A tyrosine flanked by a lysine and a second tyrosine marks the middle of this site, an exposed strand near the end of an NADPH-dependent 7-cyano-7-deazaguanine reductase from Bacteria candidate phyla. Our binder is a 71-residue miniprotein. Every structure and binding effect here is computed, and none is measured.

Target sequence: MSDTTFKQYEENEDYKERSASEIRSEIKKEAPLLSFEFQEQGEGEHWVTIASPEFTAICPFSNWPDFGSVEIQYVPNKKCLELKSFKIYINSYRNVKVFHETVTEIIFADFLEAVEPKKAKIVVDMNVRGNIKTICKKYYNCLDTSN

Starting binder: RFGYENFSITVKTDYDDDGNPKFVTIRAIREIGEKEFEIIDARNSDGDLLEAYEISDEVWEIAYDFLDSFN

The two are predicted to dock like this:
């Protein structure tokens, strides 16, 4: 579902108006996230942690790079994230103008679509800018007991 | 003021008749350095606002377990 709320949130900036869906579409052409089949063994939860300590995107207000980190933790269901694609995918944001909340939503949505995990969480922790720090945390849990 | 933590907890609870996921999303916020969270709202998969009593105890437990894990 497109995120028109974020477009309305951007009322105060005249940067080139790229919506969340436009950003996702362009990145999918050049650097899609990939997954591979994982055969679940046993009943225990197996947490996988994937992190990029060097995440960069462009601040829509200043046009300068913002630096931070992305960490995803998840419990696989039928698929695991292919790590080379993740590195390429994360690096594809280096010249993308995007707000921290928006980029967190985009990355997490793309991850959930590609991997379809039982549970997952993401933390996007961007360095302080203008004495304001933001940390964005999202969680997904599937209670689905259906067959 | 140093900043804020924004939280979003989405729990997939079931599927509708067309096979689309049904979920509840709870949003919360906290000032960095504080312990207390503020629940902003909760919505179903159609975007409708939910009252607290409309959300199952299991979903609340999952949400608070996640929120409390950052203390």
């Amino acid at each position: 579902m497109s995120d028109t709320t974020f477009k309305q949130y951007e009322e105060n900036e005249d940067y080139k108006e790229r919506s969340a869906s436009e950003i996702r579409s362009e990145i999918k052409k050049e650097a899609p996230l990939l997954s591979f089949e994982f055969q679940e063994q046993g009943e225990g939860e197996h947490w996988v942690t994937i992190a990029s300590p060097e995440f960069t995107a462009i601040c829509p207000f200043s046009n300068w790079p913002d630096f931070g980190s992305v960490e995803i933790q998840y419990v696989p269901n039928k698929k695991c994230l292919e790590l080379k694609s993740f590195k390429i995918y994360i690096n594809s944001y280096r010249n993308v103008k995007v707000f921290h909340e928006t980029v967190t939503e985009i990355i997490f949505a793309d991850f959930l679509e590609a991997v379809e995990p039982k549970k997952a969480k993401i933390v996007v922790d961007m360095n302080v800018r203008g004495n304001i720090k933001t940390i964005c945390k999202k969680y997904y849990n599937c209670l689905d007991t259906s067959n | 003021r140093f900043g804020y933590e924004n939280f979003s907890i989405t729990v997939k609870t079931d599927y509708d008749d067309d096979g689309n996921p049904k979920f509840v999303t709870i949003r919360a916020i906290r000032e960095i350095g504080e312990k207390e969270f503020e629940i902003i709202d909760a919505r179903n998969s159609d975007g409708d606002l939910l009252e607290a009593y409309e959300i199952s105890d299991e979903v609340w437990e999952i949400a608070y377990d996640f929120l409390d894990s950052f203390n």

That central tyrosine is the target's Tyr139. The binder lays its first strand alongside it, making backbone hydrogen bonds from Lys133 to Leu143, while a helix rests Ile62, Phe66 and Phe70 against the target's side chains. Throughout, residues numbered above 100 belong to the target and the rest to the binder. Each candidate is built on the incumbent, the best design so far, and compared with it.

## Candidate 1: positions 3 and 5

Would Gly3→Tyr with Glu5→Tyr hurt the binder's grip on the target?

Prediction: Yes, it would weaken binding greatly. In the incumbent, Gly3 grazes Lys133, while Glu5 lies against Ile135 and forms a salt bridge with Lys137. Tyrosine adds bulk at both strand positions and cannot keep that charge pair. The candidate has no reliable modelled placement, so its new contacts are unknown.

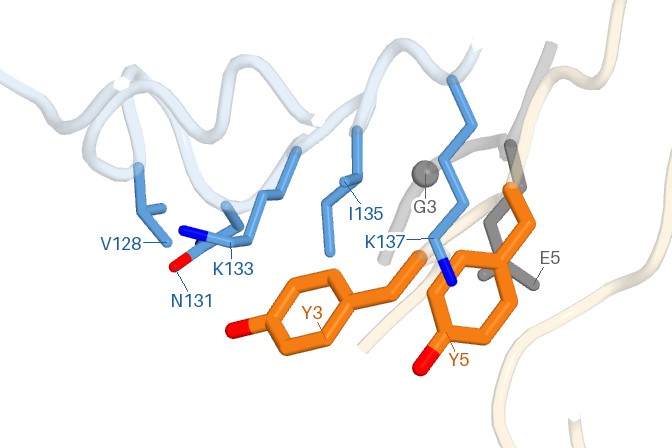
Gly3→Tyr and Glu5→Tyr near Lys133, Ile135 and Lys137, with old side chains gray, new ones orange and target residues blue. Throughout, dashed lines are the polar contacts of just the one model drawn; a bond that most other predictions lack is treated as absent in the text.

## Candidate 2: positions 6, 8 and 62

How does Asn6→Tyr with Ser8→Glu and Ile62→Ala compare with the incumbent in affinity?

Prediction: It falls short. Asn6 and Ser8 pair their backbones with the target strand, and Ser8 also touches Lys138. On the helix, Ile62 contacts Tyr139, Asn141 and Leu143, a span that alanine would struggle to cover. The modelled complex is too uncertain to show which change matters.

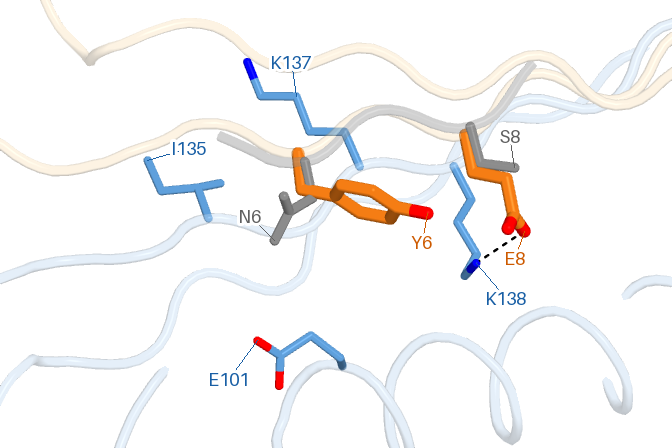
Asn6→Tyr and Ser8→Glu beside the target's Glu101, Ile135, Lys137 and Lys138.

## Candidate 3: positions 4, 5 and 11

Would Tyr4→Lys, Glu5→Gln and Val11→Leu together help or hurt the interaction?

Prediction: Hurt, and badly. Tyr4 makes backbone bonds with Lys133 and Ile135, Glu5 pairs with Lys137, and Val11 touches Leu143. Adding a positive charge and removing a negative one may suit this lysine-rich strand poorly, though no dependable arrangement emerges to check that idea.

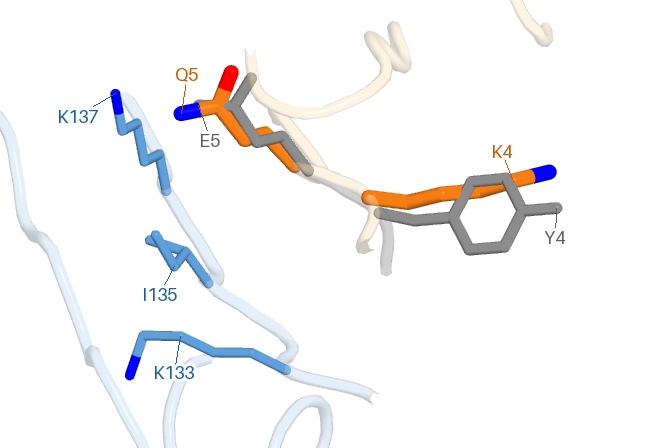
Tyr4→Lys and Glu5→Gln alongside the target's Lys133, Ile135 and Lys137.

## Candidate 4: positions 12, 66 and 70

What happens to binding if we go with Lys12→Ser, Phe66→Arg and Phe70→Ala?

Prediction: It gets much weaker. Lys12 lies against Tyr140 and Cys142, Phe66 against Lys121 and Tyr139, and Phe70 against Lys137. The mutations remove considerable packing surface and put a positive charge where the helix meets Lys121. Either could matter, but the candidate cannot be positioned with confidence.

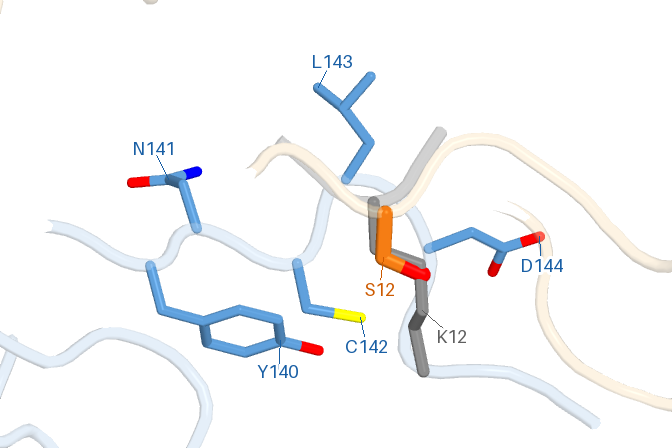
Lys12→Ser beside the target stretch from Tyr140 to Asp144.

## Candidate 5: positions 5 and 10

Good or bad for binding: Glu5→Tyr with Thr10→Ile?

Prediction: Bad. Ile10 keeps threonine's backbone bonds and its contact with Tyr140, and also reaches Phe108. Tyr5 still lies on Ile135, but the salt bridge to Lys137 is gone, and the binder's Ile32 loses touch with Ile135. Those losses plausibly outweigh the added hydrophobic contact, although Ile10 is not tested alone.

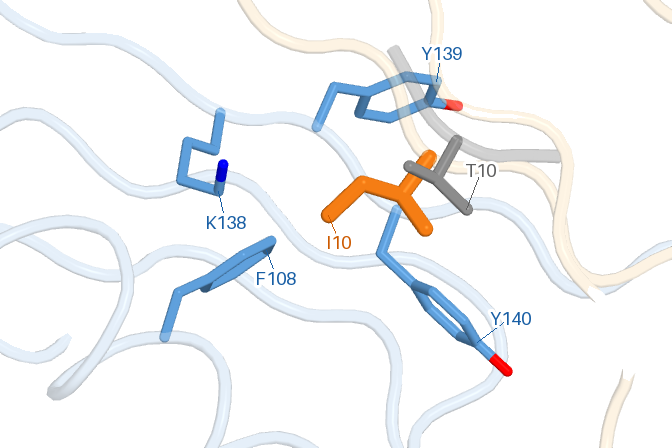
Thr10→Ile among the target's Phe108, Lys138, Tyr139 and Tyr140.

## Candidate 6: positions 1, 4 and 6

Would Arg1→Gln, Tyr4→Phe and Asn6→Leu loosen the binder's hold?

Prediction: No, they would improve it greatly. Arg1 has no lasting target contact, whereas Gln1 settles against Lys133, perhaps because it no longer carries a repelling charge. Phe4 drops a hydroxyl and preserves the backbone bonds to Lys133 and Ile135. Leu6 keeps its own backbone bonds and adds contact with Glu101 on a target helix, presumably along the glutamate's carbon chain.

The credit cannot be divided among the three. All carry forward in the new incumbent.

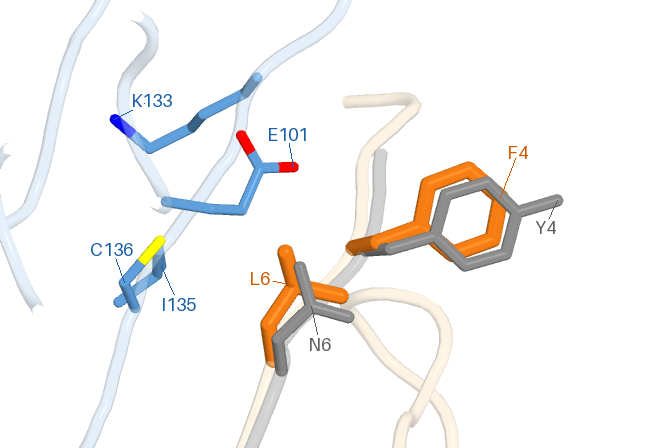
Asn6→Leu and Tyr4→Phe near the target's Glu101, Lys133, Ile135 and Cys136.

## Candidate 7: position 9

How does the Ile9→Phe variant measure up to the incumbent in affinity?

Prediction: It falls far short. Phe9 retains isoleucine's contact with Tyr139 and extends to Leu143, but its neighbours shift. Thr10 loses its backbone bonds to Tyr139 and Asn141, and Lys12 leaves Tyr140, with new contacts forming farther along at Asp144 and Thr145. The ring appears too bulky to fit without disturbing the strand pairing.

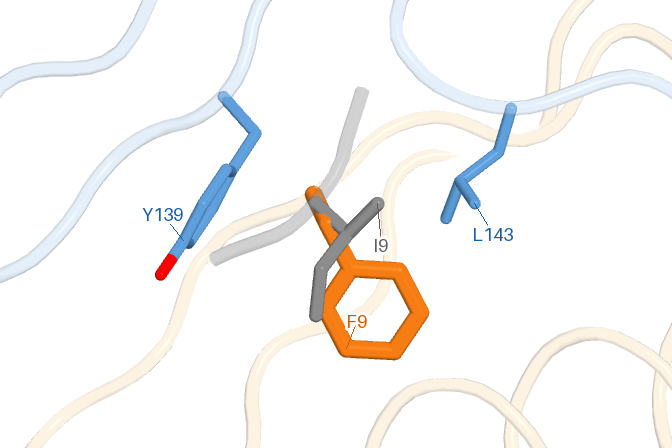
Ile9→Phe beside the target's Tyr139 and Leu143.

## Candidate 8: positions 14 and 23

Would Asp14→Pro with Phe23→Ile help or hurt the interaction?

Prediction: Help. Asp14, in the loop after the first strand, only brushes Thr145. Pro14 rests against Leu143, and Ile62 regains its contact with that leucine. Proline may stiffen the loop while offering a nonpolar surface, and it removes an acid from the neighbourhood of Asp144.

Position 23, on the second strand, has no stable target contact with either side chain, though it could act through the fold. Both mutations join the incumbent.

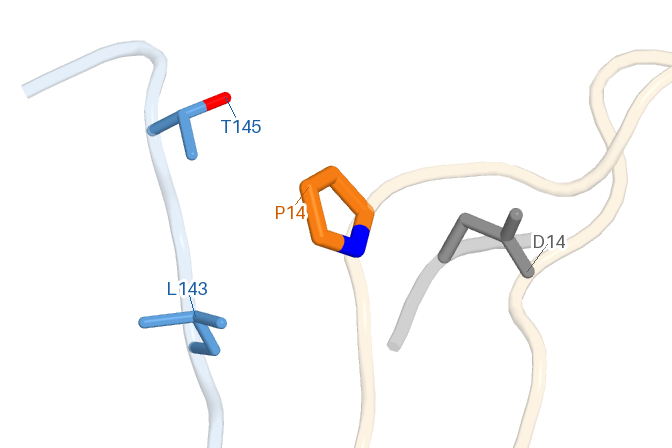
Asp14→Pro near the target's Leu143 and Thr145.

## Candidate 9: positions 5 and 70

What becomes of binding with Glu5→Arg and Phe70→Pro?

Prediction: It weakens sharply. Arg5 still touches Ile135 but places a positive charge beside Lys137, replacing the salt bridge. Pro70, a poor fit for most helix positions, gives up phenylalanine's contact with the same lysine. Asn71 gains a backbone hydrogen bond to Lys137, which seems little compensation for losing both partners.

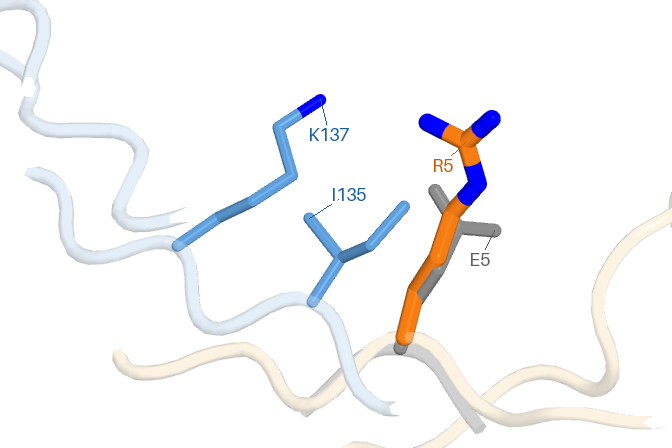
Glu5→Arg next to the target's Ile135 and Lys137.

## Candidate 10: position 62

Is Ile62→Val good or bad for binding?

Prediction: Bad. Valine touches the same Tyr139, Asn141 and Leu143, so the contacts alone do not explain the decline. With one carbon fewer, it probably fills the space between helix and target less snugly.

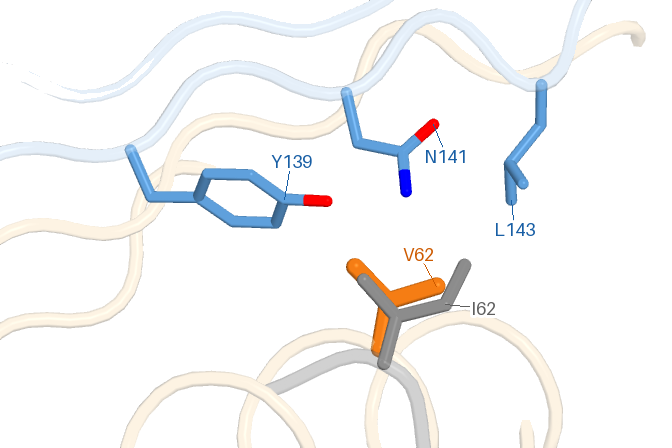
Ile62→Val facing the target's Tyr139, Asn141 and Leu143.

## Candidate 11: positions 1 and 70

Would Gln1→Leu with Phe70→Trp hurt the binder's grip?

Prediction: Yes, it would weaken binding. Leu1 lies against Lys133, which Gln1 touches only lightly in this comparison. Trp70 keeps Lys137 and spreads onto Lys121 and Val123, but Ile62 loses Tyr139. The larger ring may nudge the helix out of place, though leucine's share in the result is unknown.

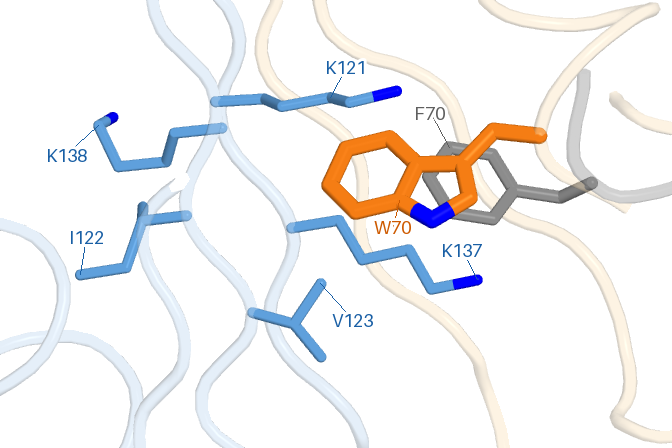
Phe70→Trp near the target's Lys121, Val123, Lys137 and Lys138.

## Candidate 12: positions 2, 3 and 4

How do Phe2→Leu, Gly3→Tyr and Phe4→His leave affinity relative to the incumbent?

Prediction: Far lower. Leu2 and His4 preserve the backbone bonds at the start of the strand, and Tyr3 presses on Lys133 where glycine just skims it. Nothing in these contacts accounts for the drop. Losing glycine's conformational freedom, or two hydrophobic phenyl rings, could be responsible.

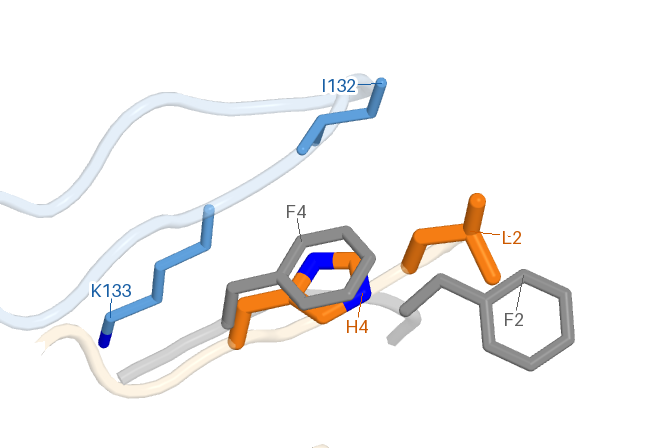
Phe4→His and Phe2→Leu beside the target's Ile132 and Lys133.

## Candidate 13: position 66

Does Phe66→Tyr help or hurt the interaction?

Prediction: It helps. The ring stays against Lys121 and Tyr139 while giving up a contact with Lys138, and the binder's Arg30 no longer sits close to the like-charged Lys137. A hydroxyl may suit these polar surroundings, though no new hydrogen bond from it appears. Tyr66 enters the incumbent.

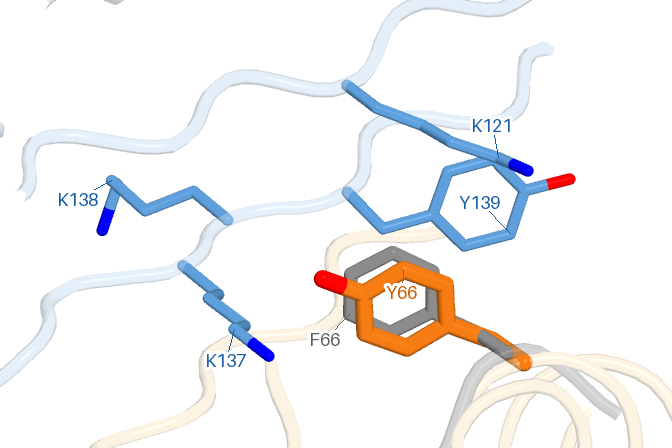
Phe66→Tyr among the target's Lys121, Lys137, Lys138 and Tyr139.

## Candidate 14: positions 1 and 7

What happens to binding if we choose Gln1→Glu and Phe7→Glu?

Prediction: It gets weaker. Glu1 adds a salt bridge to Lys133, and Glu7 touches Lys137 as phenylalanine does, without forming a charge pair. Meanwhile the helix loses the contacts of Ile62 with Tyr139 and Phe70 with Lys137. Phe7 may help support that helix, and an exposed salt bridge seems unable to make up the difference.

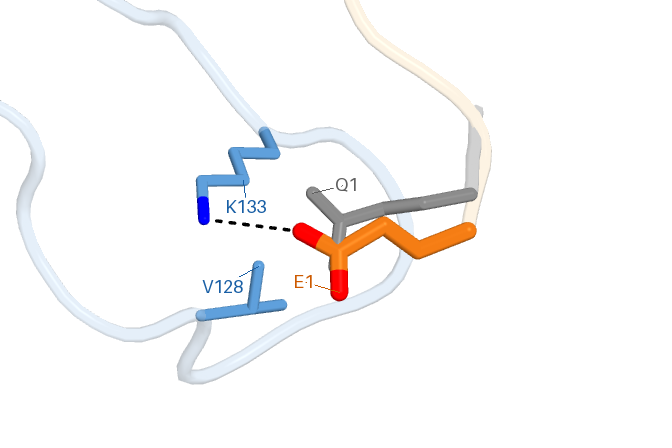
Gln1→Glu near the target's Val128 and Lys133.

## Candidate 15: position 2

Good or bad for binding: Phe2→Tyr?

Prediction: Neither, as binding is about the same. Both rings rest on Ile132, and the backbone bond to Lys133 persists. The hydroxyl finds no target partner and apparently causes no trouble. The incumbent keeps Phe2.

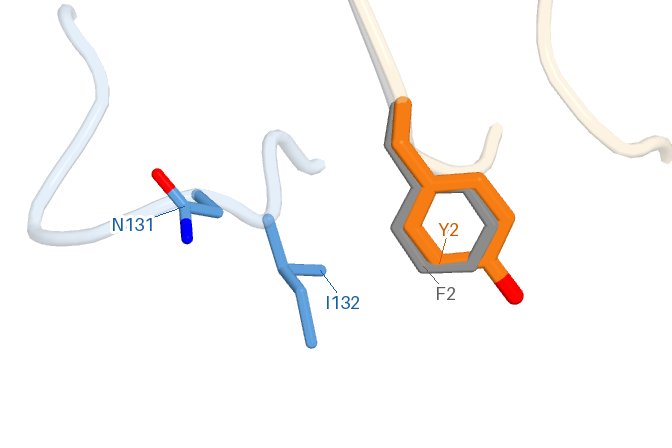
Phe2→Tyr beside the target's Asn131 and Ile132.

## Candidate 16: positions 1, 6 and 62

Would Gln1→Arg, Leu6→Tyr and Ile62→Ala weaken the binder's hold?

Prediction: Yes, severely. Arg1 loses contact with Lys133, and Tyr6 keeps its backbone bonds but trades Glu101 for Thr134. Ala62 scarcely reaches Tyr139 and Asn141 and misses Leu143. That fits the decline predicted for valine there, although all three mutations may contribute.

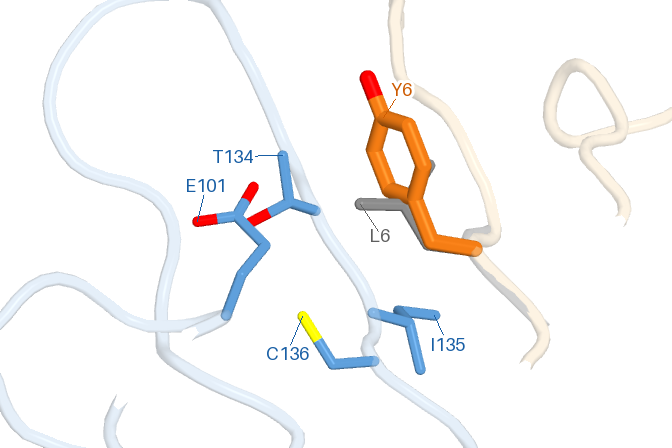
Leu6→Tyr among the target's Glu101, Thr134, Ile135 and Cys136.

## Candidate 17: position 5

How does the Glu5→Ala variant compare with the incumbent in affinity?

Prediction: It falls far behind. Alanine loses the salt bridge to Lys137 and hardly reaches Ile135. This lone mutation isolates position 5, and it agrees with the weaker predictions for candidates carrying tyrosine, glutamine or arginine there. Glutamate probably works by supplying both a carbon chain for Ile135 and a charge for Lys137.

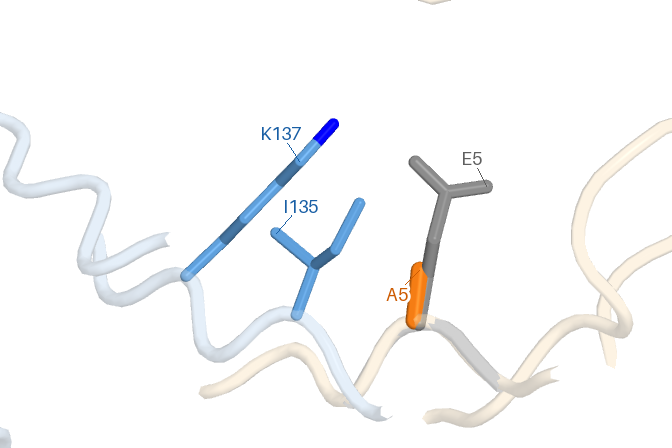
Glu5→Ala next to the target's Ile135 and Lys137.

## What the target wants

The best design is candidate 13, which carries Arg1→Gln, Tyr4→Phe, Asn6→Leu, Asp14→Pro, Phe23→Ile and Phe66→Tyr. It is predicted to bind far better than the starting binder, with a confidently modelled interface.

Final binder: QFGFELFSITVKTPYDDDGNPKIVTIRAIREIGEKEFEIIDARNSDGDLLEAYEISDEVWEIAYDYLDSFN

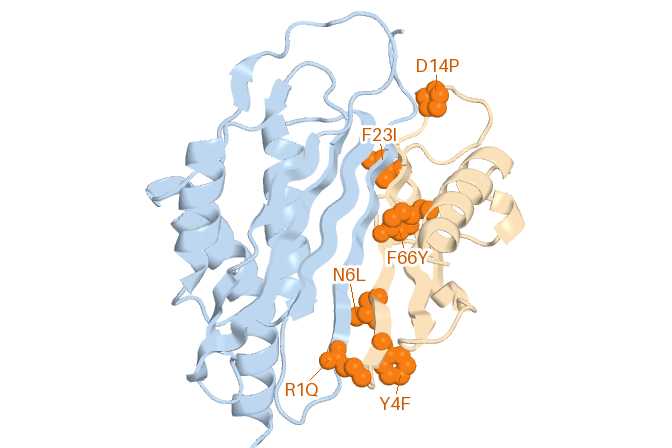
The final complex, with the target pale blue, the binder pale orange and side chains that differ from the start as orange spheres.

The predictions favor a binder strand paired along the target from Lys133 to Leu143, through the backbones of positions 2, 4, 6, 8, 10 and 12. The clearest side-chain preferences are glutamate at 5 for Ile135 and Lys137, isoleucine at 9 for Tyr139, isoleucine at 62 for Tyr139, Asn141 and Leu143, and tyrosine at 66 for Lys121 and Tyr139. Position 2 accepts phenylalanine or tyrosine against Ile132.

Gln1, Phe4, Leu6, Pro14 and Ile23 are favored as parts of combinations. Gly3, Phe7 and Phe70 look worth keeping, though they too are only changed in company.

The predictions argue against removing the acid at 5, crowding position 9, shrinking position 62 and, more tentatively, adding positive charge near the target's lysines. Above all, they discourage buying a new contact at the expense of the strand pairing or the helix's fit over Tyr139.